The target is a pentapeptide repeat-containing protein from the cyanobacterium Cylindrospermopsis raciborskii.

Target sequence: LSGANLSGADLSSLNTDRYFSDYNFTGTKIDNANFEGANLTGANFTGDRLTGTDFRGAKLPGADFTDAKLAGADLRYIDLRGVKLSGAILTGVILSNAHLSFADLTGIILIEGTLQDADLTYTELQGANLEGTNLSGASITTANLEKAILRNADLEKADISFSNLIGADIRGANLQGIIYTRSELVGTIRGD

The starting design is a 64-residue minibinder: RPDASFFERMRRALRLLMRRLGIDPDSEEARERKAELEDIIDTYDTYASLIEKHYELAERIIRR

A model of the two together, with the target as the first chain:
Amino acid sequence: LSGANLSGADLSSLNTDRYFSDYNFTGTKIDNANFEGANLTGANFTGDRLTGTDFRGAKLPGADFTDAKLAGADLRYIDLRGVKLSGAILTGVILSNAHLSFADLTGIILIEGTLQDADLTYTELQGANLEGTNLSGASITTANLEKAILRNADLEKADISFSNLIGADIRGANLQGIIYTRSELVGTIRGD
Amino acid sequence: RPDASFFERMRRALRLLMRRLGIDPDSEEARERKAELEDIIDTYDTYASLIEKHYELAERIIRR
Repeated sequence: LSGANLSGADLSSLNTDRYFSDYNFTGTKIDNANFEGANLTGANFTGDRLTGTDFRGAKLPGADFTDAKLAGADLRYIDLRGVKLSGAILTGVILSNAHLSFADLTGIILIEGTLQDADLTYTELQGANLEGTNLSGASITTANLEKAILRNADLEKADISFSNLIGADIRGANLQGIIYTRSELVGTIRGD
Repeated sequence: RPDASFFERMRRALRLLMRRLGIDPDSEEARERKAELEDIIDTYDTYASLIEKHYELAERIIRR
């Protein structure tokens, strides 16, 4: 049933590992749904409320979470390569060890979440709000962090090599052990 | 099949990498690398294969 449109459906408490490639979930009630292990490649979650939804082990390459609300979701080890998360609300989200290469994370709100050891290589993070986020050990190479807010973020041992941090705000960030080979740091807001 | 916005992100990632490596955007080298990426985009049709091939290209550029 690739590409099915479920707009308006109520899928709360759904517990399935079914195949949902290219499904349209806009306007569905899917908070607390269980998509553990599901194939959600290219699925459309634009604007959806996904609080408490379980995506552990789901395959989400190219899924569209533009303007979605994912606060507190547990997304550890998830494959989110190439996903659209622009403008998503990810406050407190658990993305430890997630695979986010080439994701569009422009303008996300990921305050107090964790991306510990995540792969953010080639991501677009322009204007993202990552205040207080745990990014320790993350690979953030060749990423665009222009004007990102990283106040009080933990970047211990993160790798930001080849990244653009023009205008980024890193006041209070933990930079111990950070790797920043050839990163553009002109105009970062560092404070004392 | 990935969409145009994903392909544009691949192109922007390559341009950012080359800029951070000091590769002149008007050089023959830059032209060659951009053409290699377009070949990848024309050849592969899954997120996994496109991402893998972009990584291989990037690694060759970094290690030159």

The site stretches across a series of target loops. It offers the aromatic rings of Phe102, Tyr122 and Phe162, along with charged side chains such as Lys84, Glu124 and Glu184. The binder meets it with helix 1, helix 3 and a loop near its N-terminus. Every structure and every verdict on binding here comes from computation, and none from measurement.

## Position 51

Does changing the binder's isoleucine 51 to threonine raise predicted binding? It doesn't; it lowers it sharply. Ile51, on helix 3, rests against the target's Arg81 and Phe102, and with threonine there the binder can no longer be placed reliably. In this starting design, a smaller, more polar side chain may give too little support at that spot.

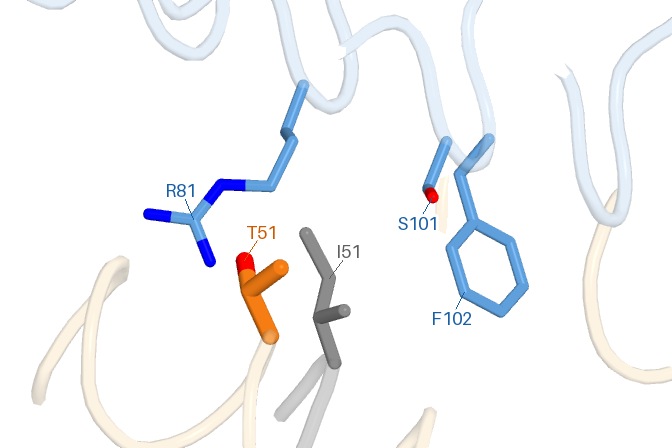
Isoleucine 51 to threonine, overlaid on the earlier pose, with the old side chain gray, the new one orange, and target Arg81, Ser101 and Phe102 blue. Dashes in these pictures mark polar contacts in a single prediction; a bond that most other predictions lack is treated as absent in the text.

## Position 9

Would you keep the arginine 9 to methionine variant or drop it? Drop it; predicted binding suffers badly. From helix 1, Arg9 hydrogen bonds to the target backbone at Gly82 and Phe102 and lies against Asp104 and Glu124. Methionine's side chain cannot donate those bonds, which may be why no convincing complex emerges.

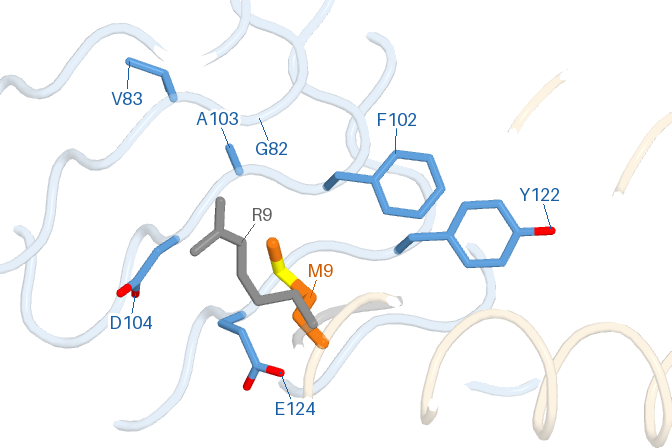
Arginine 9 to methionine, among target residues including Gly82, Phe102, Asp104 and Glu124.

## Position 17

Does leucine 17 to glutamine leave binding unchanged? No, predicted binding goes far down. Leu17, on helix 1, sits against the target's Phe162, while the glutamine variant has no dependable binding position. A polar amide is probably a poor replacement for leucine's snug hydrocarbon contact with the ring.

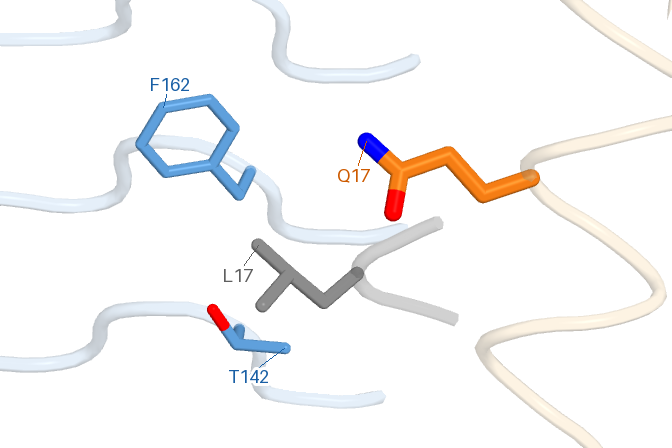
Leucine 17 to glutamine, overlaid on the earlier pose beside target Thr142 and Phe162.

## Position 47

How does the tyrosine 47 to arginine substitution alter the interaction with the target? The predicted interaction is diminished. Tyr47, on helix 3, covers the target's Pro61 and Gly62, and with arginine the binder's placement becomes uncertain. A flat ring likely suits this proline and glycine surface better than a flexible, charged chain.

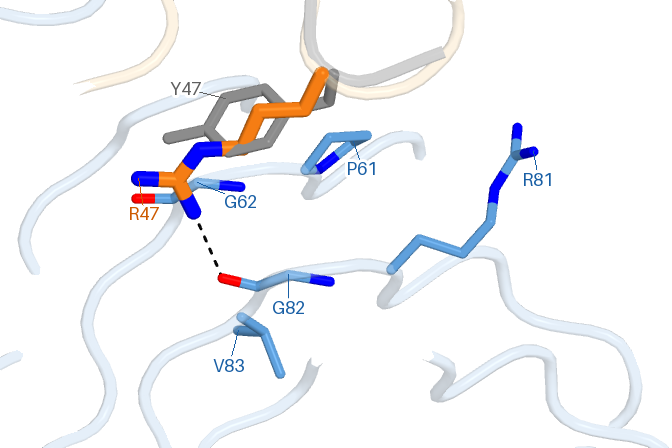
Tyrosine 47 to arginine, near target Pro61, Gly62 and Arg81.

## Position 21

How does the leucine 21 to phenylalanine variant fare compared with the best design so far? It fares worse in the prediction. Leu21, on helix 1, touches the target's Phe162 and Arg182, and its backbone hydrogen bonds to that arginine. The variant yields no trustworthy complex, perhaps because a rigid ring fits poorly where leucine sat.

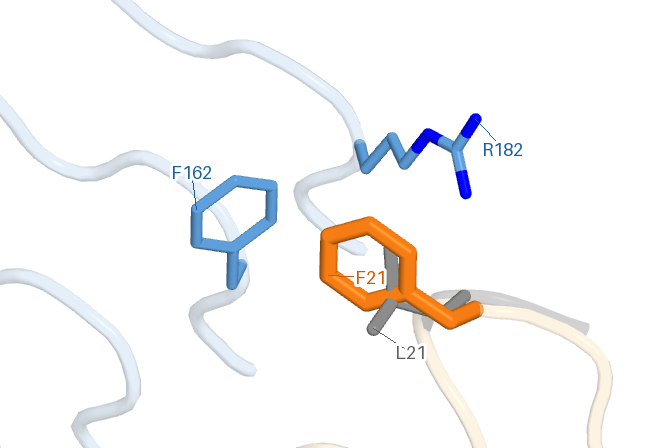
Leucine 21 to phenylalanine, with target Phe162 and Arg182.

## Position 3

Does aspartate 3 to arginine raise predicted binding? It doesn't; it lowers it greatly. Asp3, in the binder's opening loop, forms a salt bridge with the target's Lys84. Arginine would put two positive charges together, a plausible reason why the variant finds no clear place on the target.

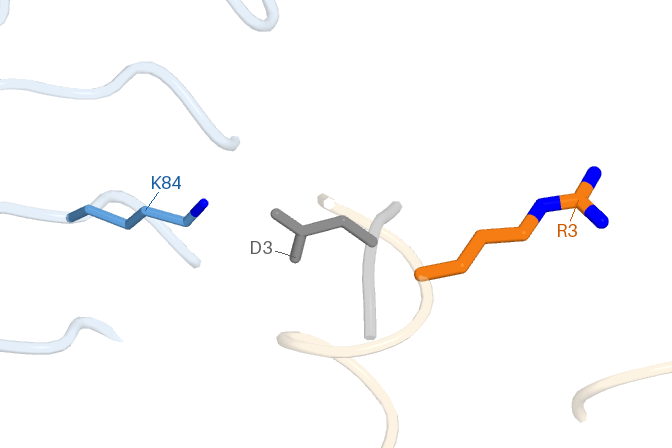
Aspartate 3 to arginine, overlaid on the earlier pose next to target Lys84.

## Position 12

Would you keep the arginine 12 to tyrosine variant or drop it? Drop it; computed binding falls steeply. Arg12, on helix 1, makes a salt bridge with the target's Glu124, and with tyrosine the bound arrangement is in doubt. The substitution both removes a charge and adds a bulky ring, so the lost bridge need not be the cause.

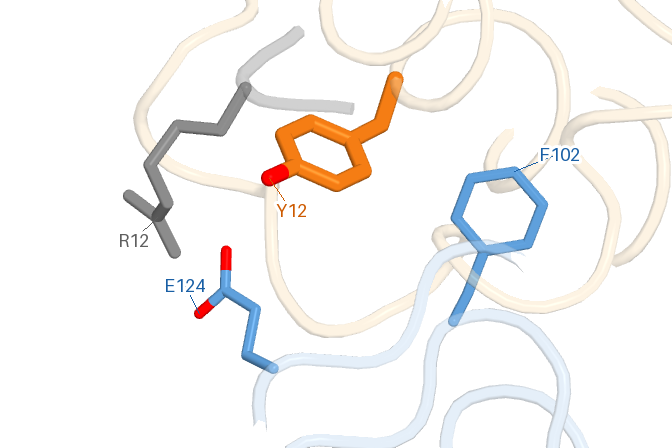
Arginine 12 to tyrosine, overlaid on the earlier pose by target Phe102 and Glu124.

## Position 21 again

Does leucine 21 to tryptophan leave binding unchanged? No, modelled binding drops a long way. The binder cannot be positioned with confidence, so nothing clearly replaces leucine's contacts with the target's Phe162 and Arg182. Together with the phenylalanine result, this suggests limited room for large rings here.

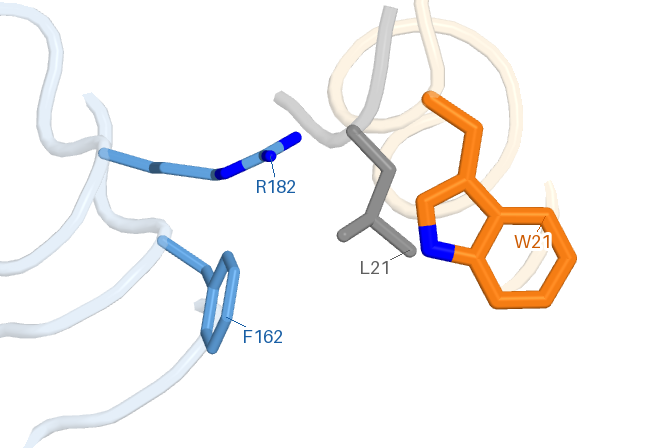
Leucine 21 to tryptophan, overlaid on the earlier pose with target Phe162 and Arg182.

## Position 20

How does arginine 20 to isoleucine alter the interaction? The predicted interaction is greatly diminished. Arg20, on helix 1, leans on the target's Phe162, hydrogen bonds to the backbone of Arg182 and forms a salt bridge with Glu184. Isoleucine's side chain can make neither polar link, which probably explains the lack of a reliable complex.

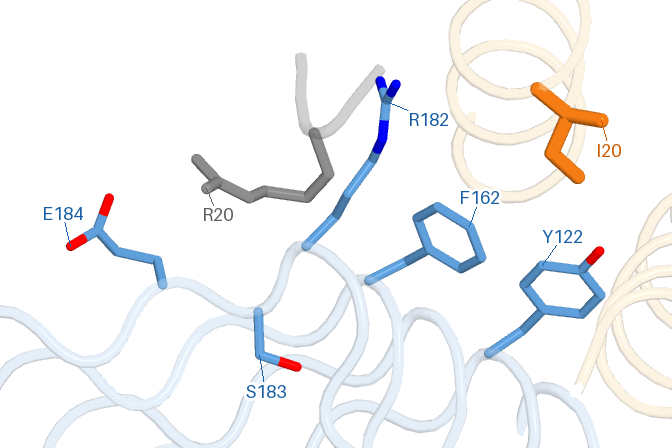
Arginine 20 to isoleucine, overlaid on the earlier pose near target Phe162, Arg182 and Glu184.

## Position 9 again

How does the arginine 9 to isoleucine variant compare with the best design so far? It is predicted to fare far worse. Like methionine, isoleucine leaves the binding position unresolved. Both lack arginine's charge and its ability to hydrogen bond to the target backbone at Gly82 and Phe102, so hydrophobic contact alone seems insufficient. The starting design remains the best so far.

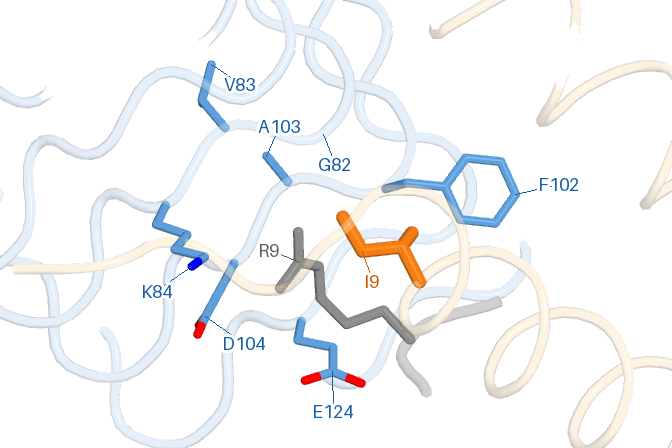
Arginine 9 to isoleucine, overlaid on the earlier pose among target Gly82, Phe102, Asp104 and Glu124.

## Position 55

Does tyrosine 55 to arginine raise predicted binding? It does, and the substitution is carried forward. Tyr55, on helix 3, hydrogen bonds to the target's Ser101 and Asp119 and rests on Tyr122, whereas arginine only grazes them. Elsewhere, binder Ser5 gains a hydrogen bond to target Lys84, and binder Ile62 meets target Phe162. The benefit may therefore come from the binder settling differently, more than from the arginine's own contacts.

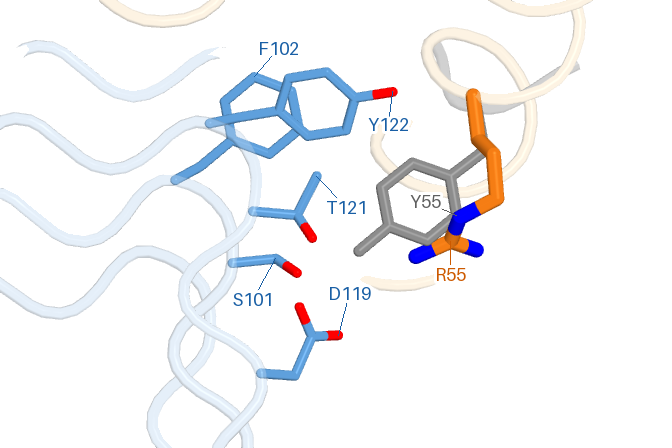
Tyrosine 55 to arginine, beside target Ser101, Asp119 and Tyr122.

## Position 54

Would you keep the histidine 54 to phenylalanine variant or drop it? Keep it; predicted binding improves, and Phe54 joins Arg55 in the best design so far. Both the old and new side chains reach from helix 3 to the target's Phe102 and Tyr122. With the partners unchanged, the likely gain is a more hydrophobic ring against this aromatic patch.

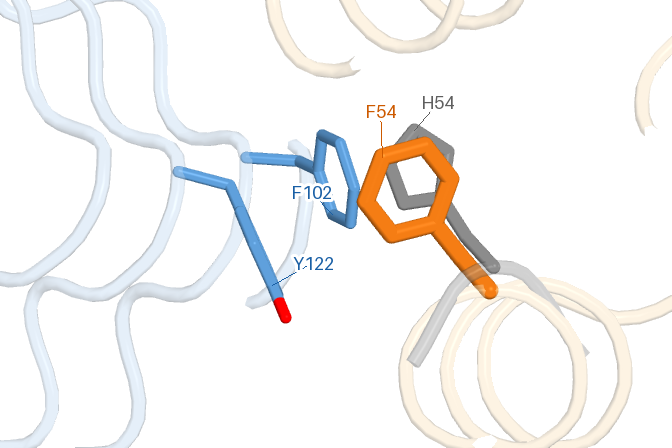
Histidine 54 to phenylalanine, with target Phe102 and Tyr122.

## Position 51 again

With Phe54 and Arg55 in place, does isoleucine 51 to threonine leave binding unchanged? No, predicted binding goes up, and Thr51 is kept. Threonine retains isoleucine's contacts with the target's Arg81 and Phe102, and binder Tyr47 now reaches Arg81 too.

The same substitution is very costly in the starting design. Perhaps the nearby changes on helix 3 now steady the interface enough for a smaller residue to let Tyr47 move closer.

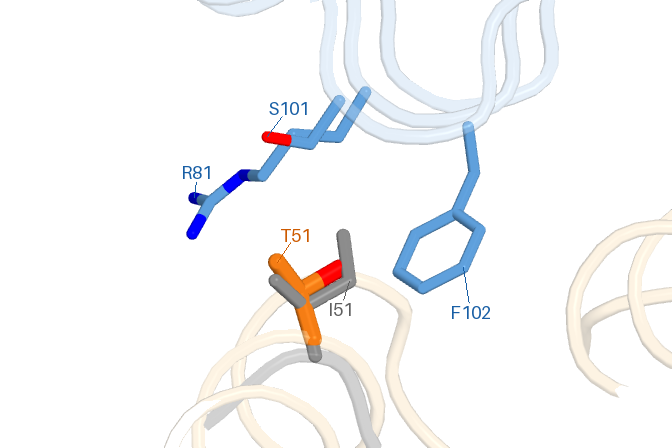
Isoleucine 51 to threonine, with target Arg81, Ser101 and Phe102.

## Position 3 again

How does aspartate 3 to tryptophan alter the interaction? The modelled interaction is diminished. The salt bridge to the target's Lys84 disappears, and tryptophan finds no lasting contact in exchange. Binder Tyr47 also loses touch with target Arg81. As with arginine here, giving up the negative charge seems to matter.

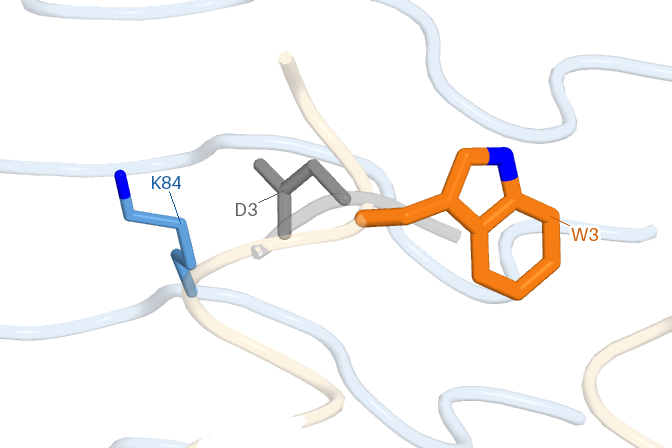
Aspartate 3 to tryptophan, near target Lys84.

## Position 12 again

How does the arginine 12 to glutamine variant fare against the best design so far? It is predicted to fare about equally, so Arg12 stays. Glutamine hardly reaches the target's Glu124, which suggests the salt bridge is dispensable in this design. Tyrosine's earlier cost may reflect its bulk, or a less forgiving starting design.

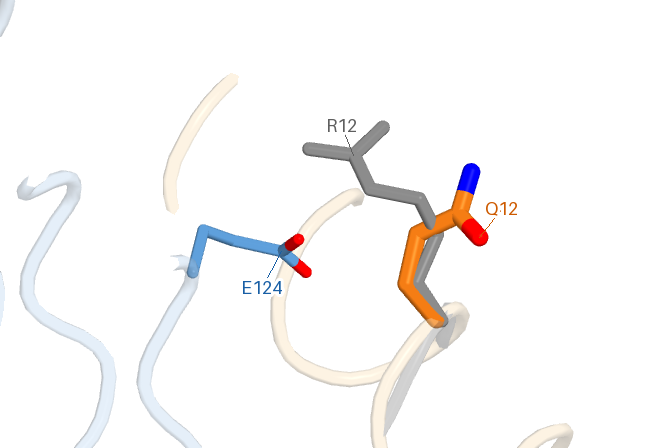
Arginine 12 to glutamine, beside target Glu124.

## Position 10

Does methionine 10 to leucine raise predicted binding? It doesn't; it lowers it. Either residue contacts the target's Phe102 from helix 1, but with leucine, binder Tyr47 no longer meets target Arg81. The local contacts don't explain the drop, though unbranched methionine may adapt better to the ring.

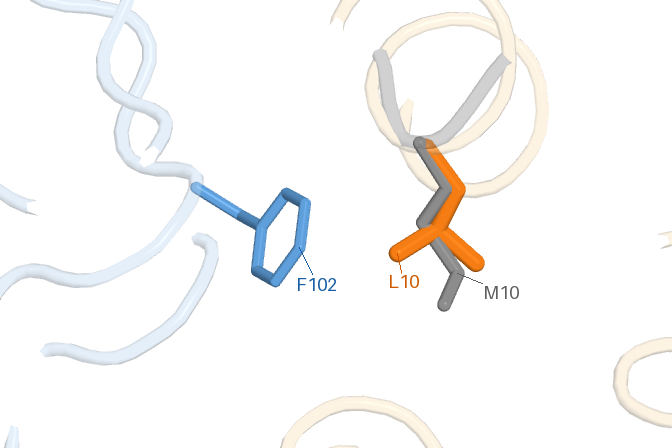
Methionine 10 to leucine, with target Phe102.

## Back to position 51

Would you keep the threonine 51 to valine variant or drop it? Either way; predicted binding barely shifts, and Thr51 stays. Valine has a similar shape and touches the same target residues, Arg81 and Phe102, so small size may matter more than the hydroxyl. Binder Tyr47 loses its Arg81 contact here without evident cost, a warning against crediting that contact for other outcomes.

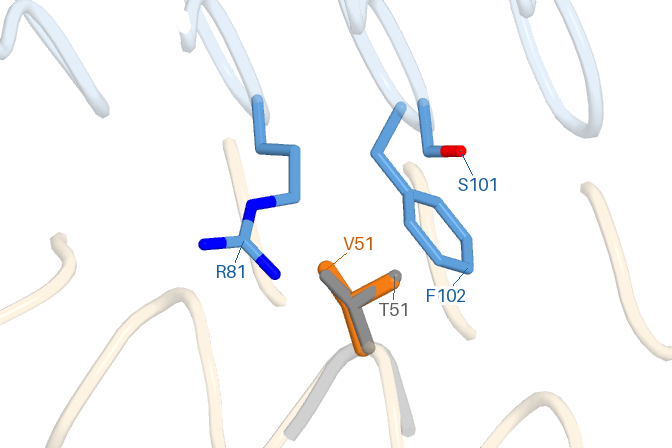
Threonine 51 to valine, beside target Arg81, Ser101 and Phe102.

## Position 17 again

Does leucine 17 to phenylalanine leave binding unchanged? No, predicted binding goes down sharply. Leucine lies against the target's Phe162, but phenylalanine contacts Tyr122 instead, and binder Tyr47 loses a contact with target Thr41. The larger ring may shift how the binder sits. Given the glutamine result, this position seems to need leucine's shape as well as its hydrophobicity.

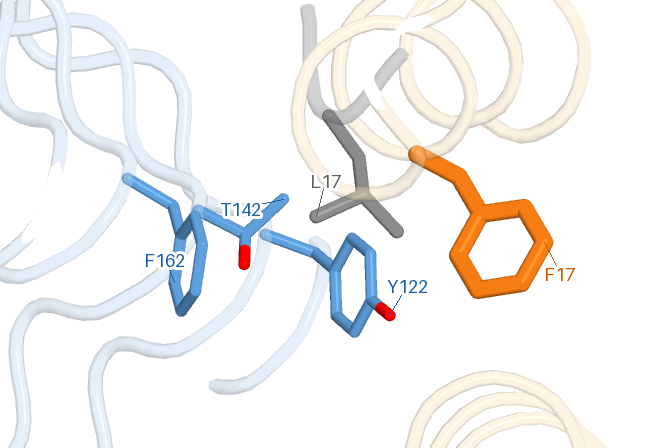
Leucine 17 to phenylalanine, among target Tyr122, Thr142 and Phe162.

## What this target wants

The best design overall carries isoleucine 51 to threonine, histidine 54 to phenylalanine and tyrosine 55 to arginine. It is predicted to bind far better than the start, with a confidently modelled interface.

Final sequence: RPDASFFERMRRALRLLMRRLGIDPDSEEARERKAELEDIIDTYDTYASLTEKFRELAERIIRR

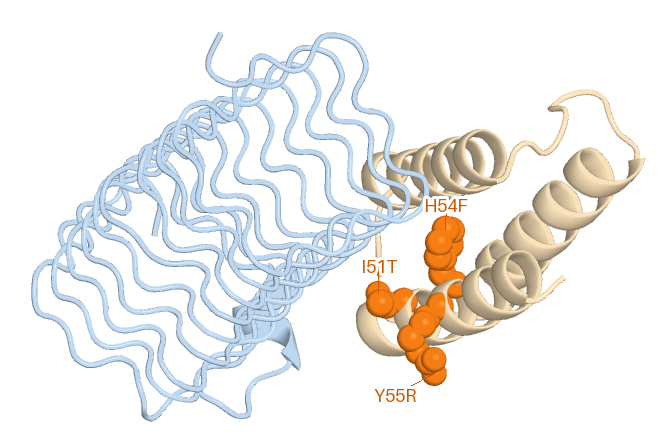
The whole final complex, with the target pale blue, the binder pale orange and the side chains that differ from the start as orange spheres.

The predictions favor leaving the binder's helix 1 largely alone. Arg9 and Arg20 hydrogen bond to the target backbone, and Arg20 also pairs with target Glu184. Met10 suits target Phe102, while Leu17 and Leu21 suit target Phe162. In the binder's opening loop, a negative charge at position 3 is favored opposite target Lys84. Position 12 accepts glutamine as well as arginine in the improved design.

On helix 3, the predictions favor tyrosine at 47 over the target's Pro61 and Gly62, a hydrophobic ring at 54 against its Phe102 and Tyr122, and arginine over tyrosine at 55. With Phe54 and Arg55 present, a small branched residue, threonine or valine, does well at 51.

They disfavor hydrophobic replacements for the binder's Arg9 and Arg20, large rings at 17 and 21, a polar amide at 17, arginine or tryptophan at 3 and, at least in the starting design, tyrosine at 12. They also suggest that a rejected substitution deserves another look once its neighbors have changed.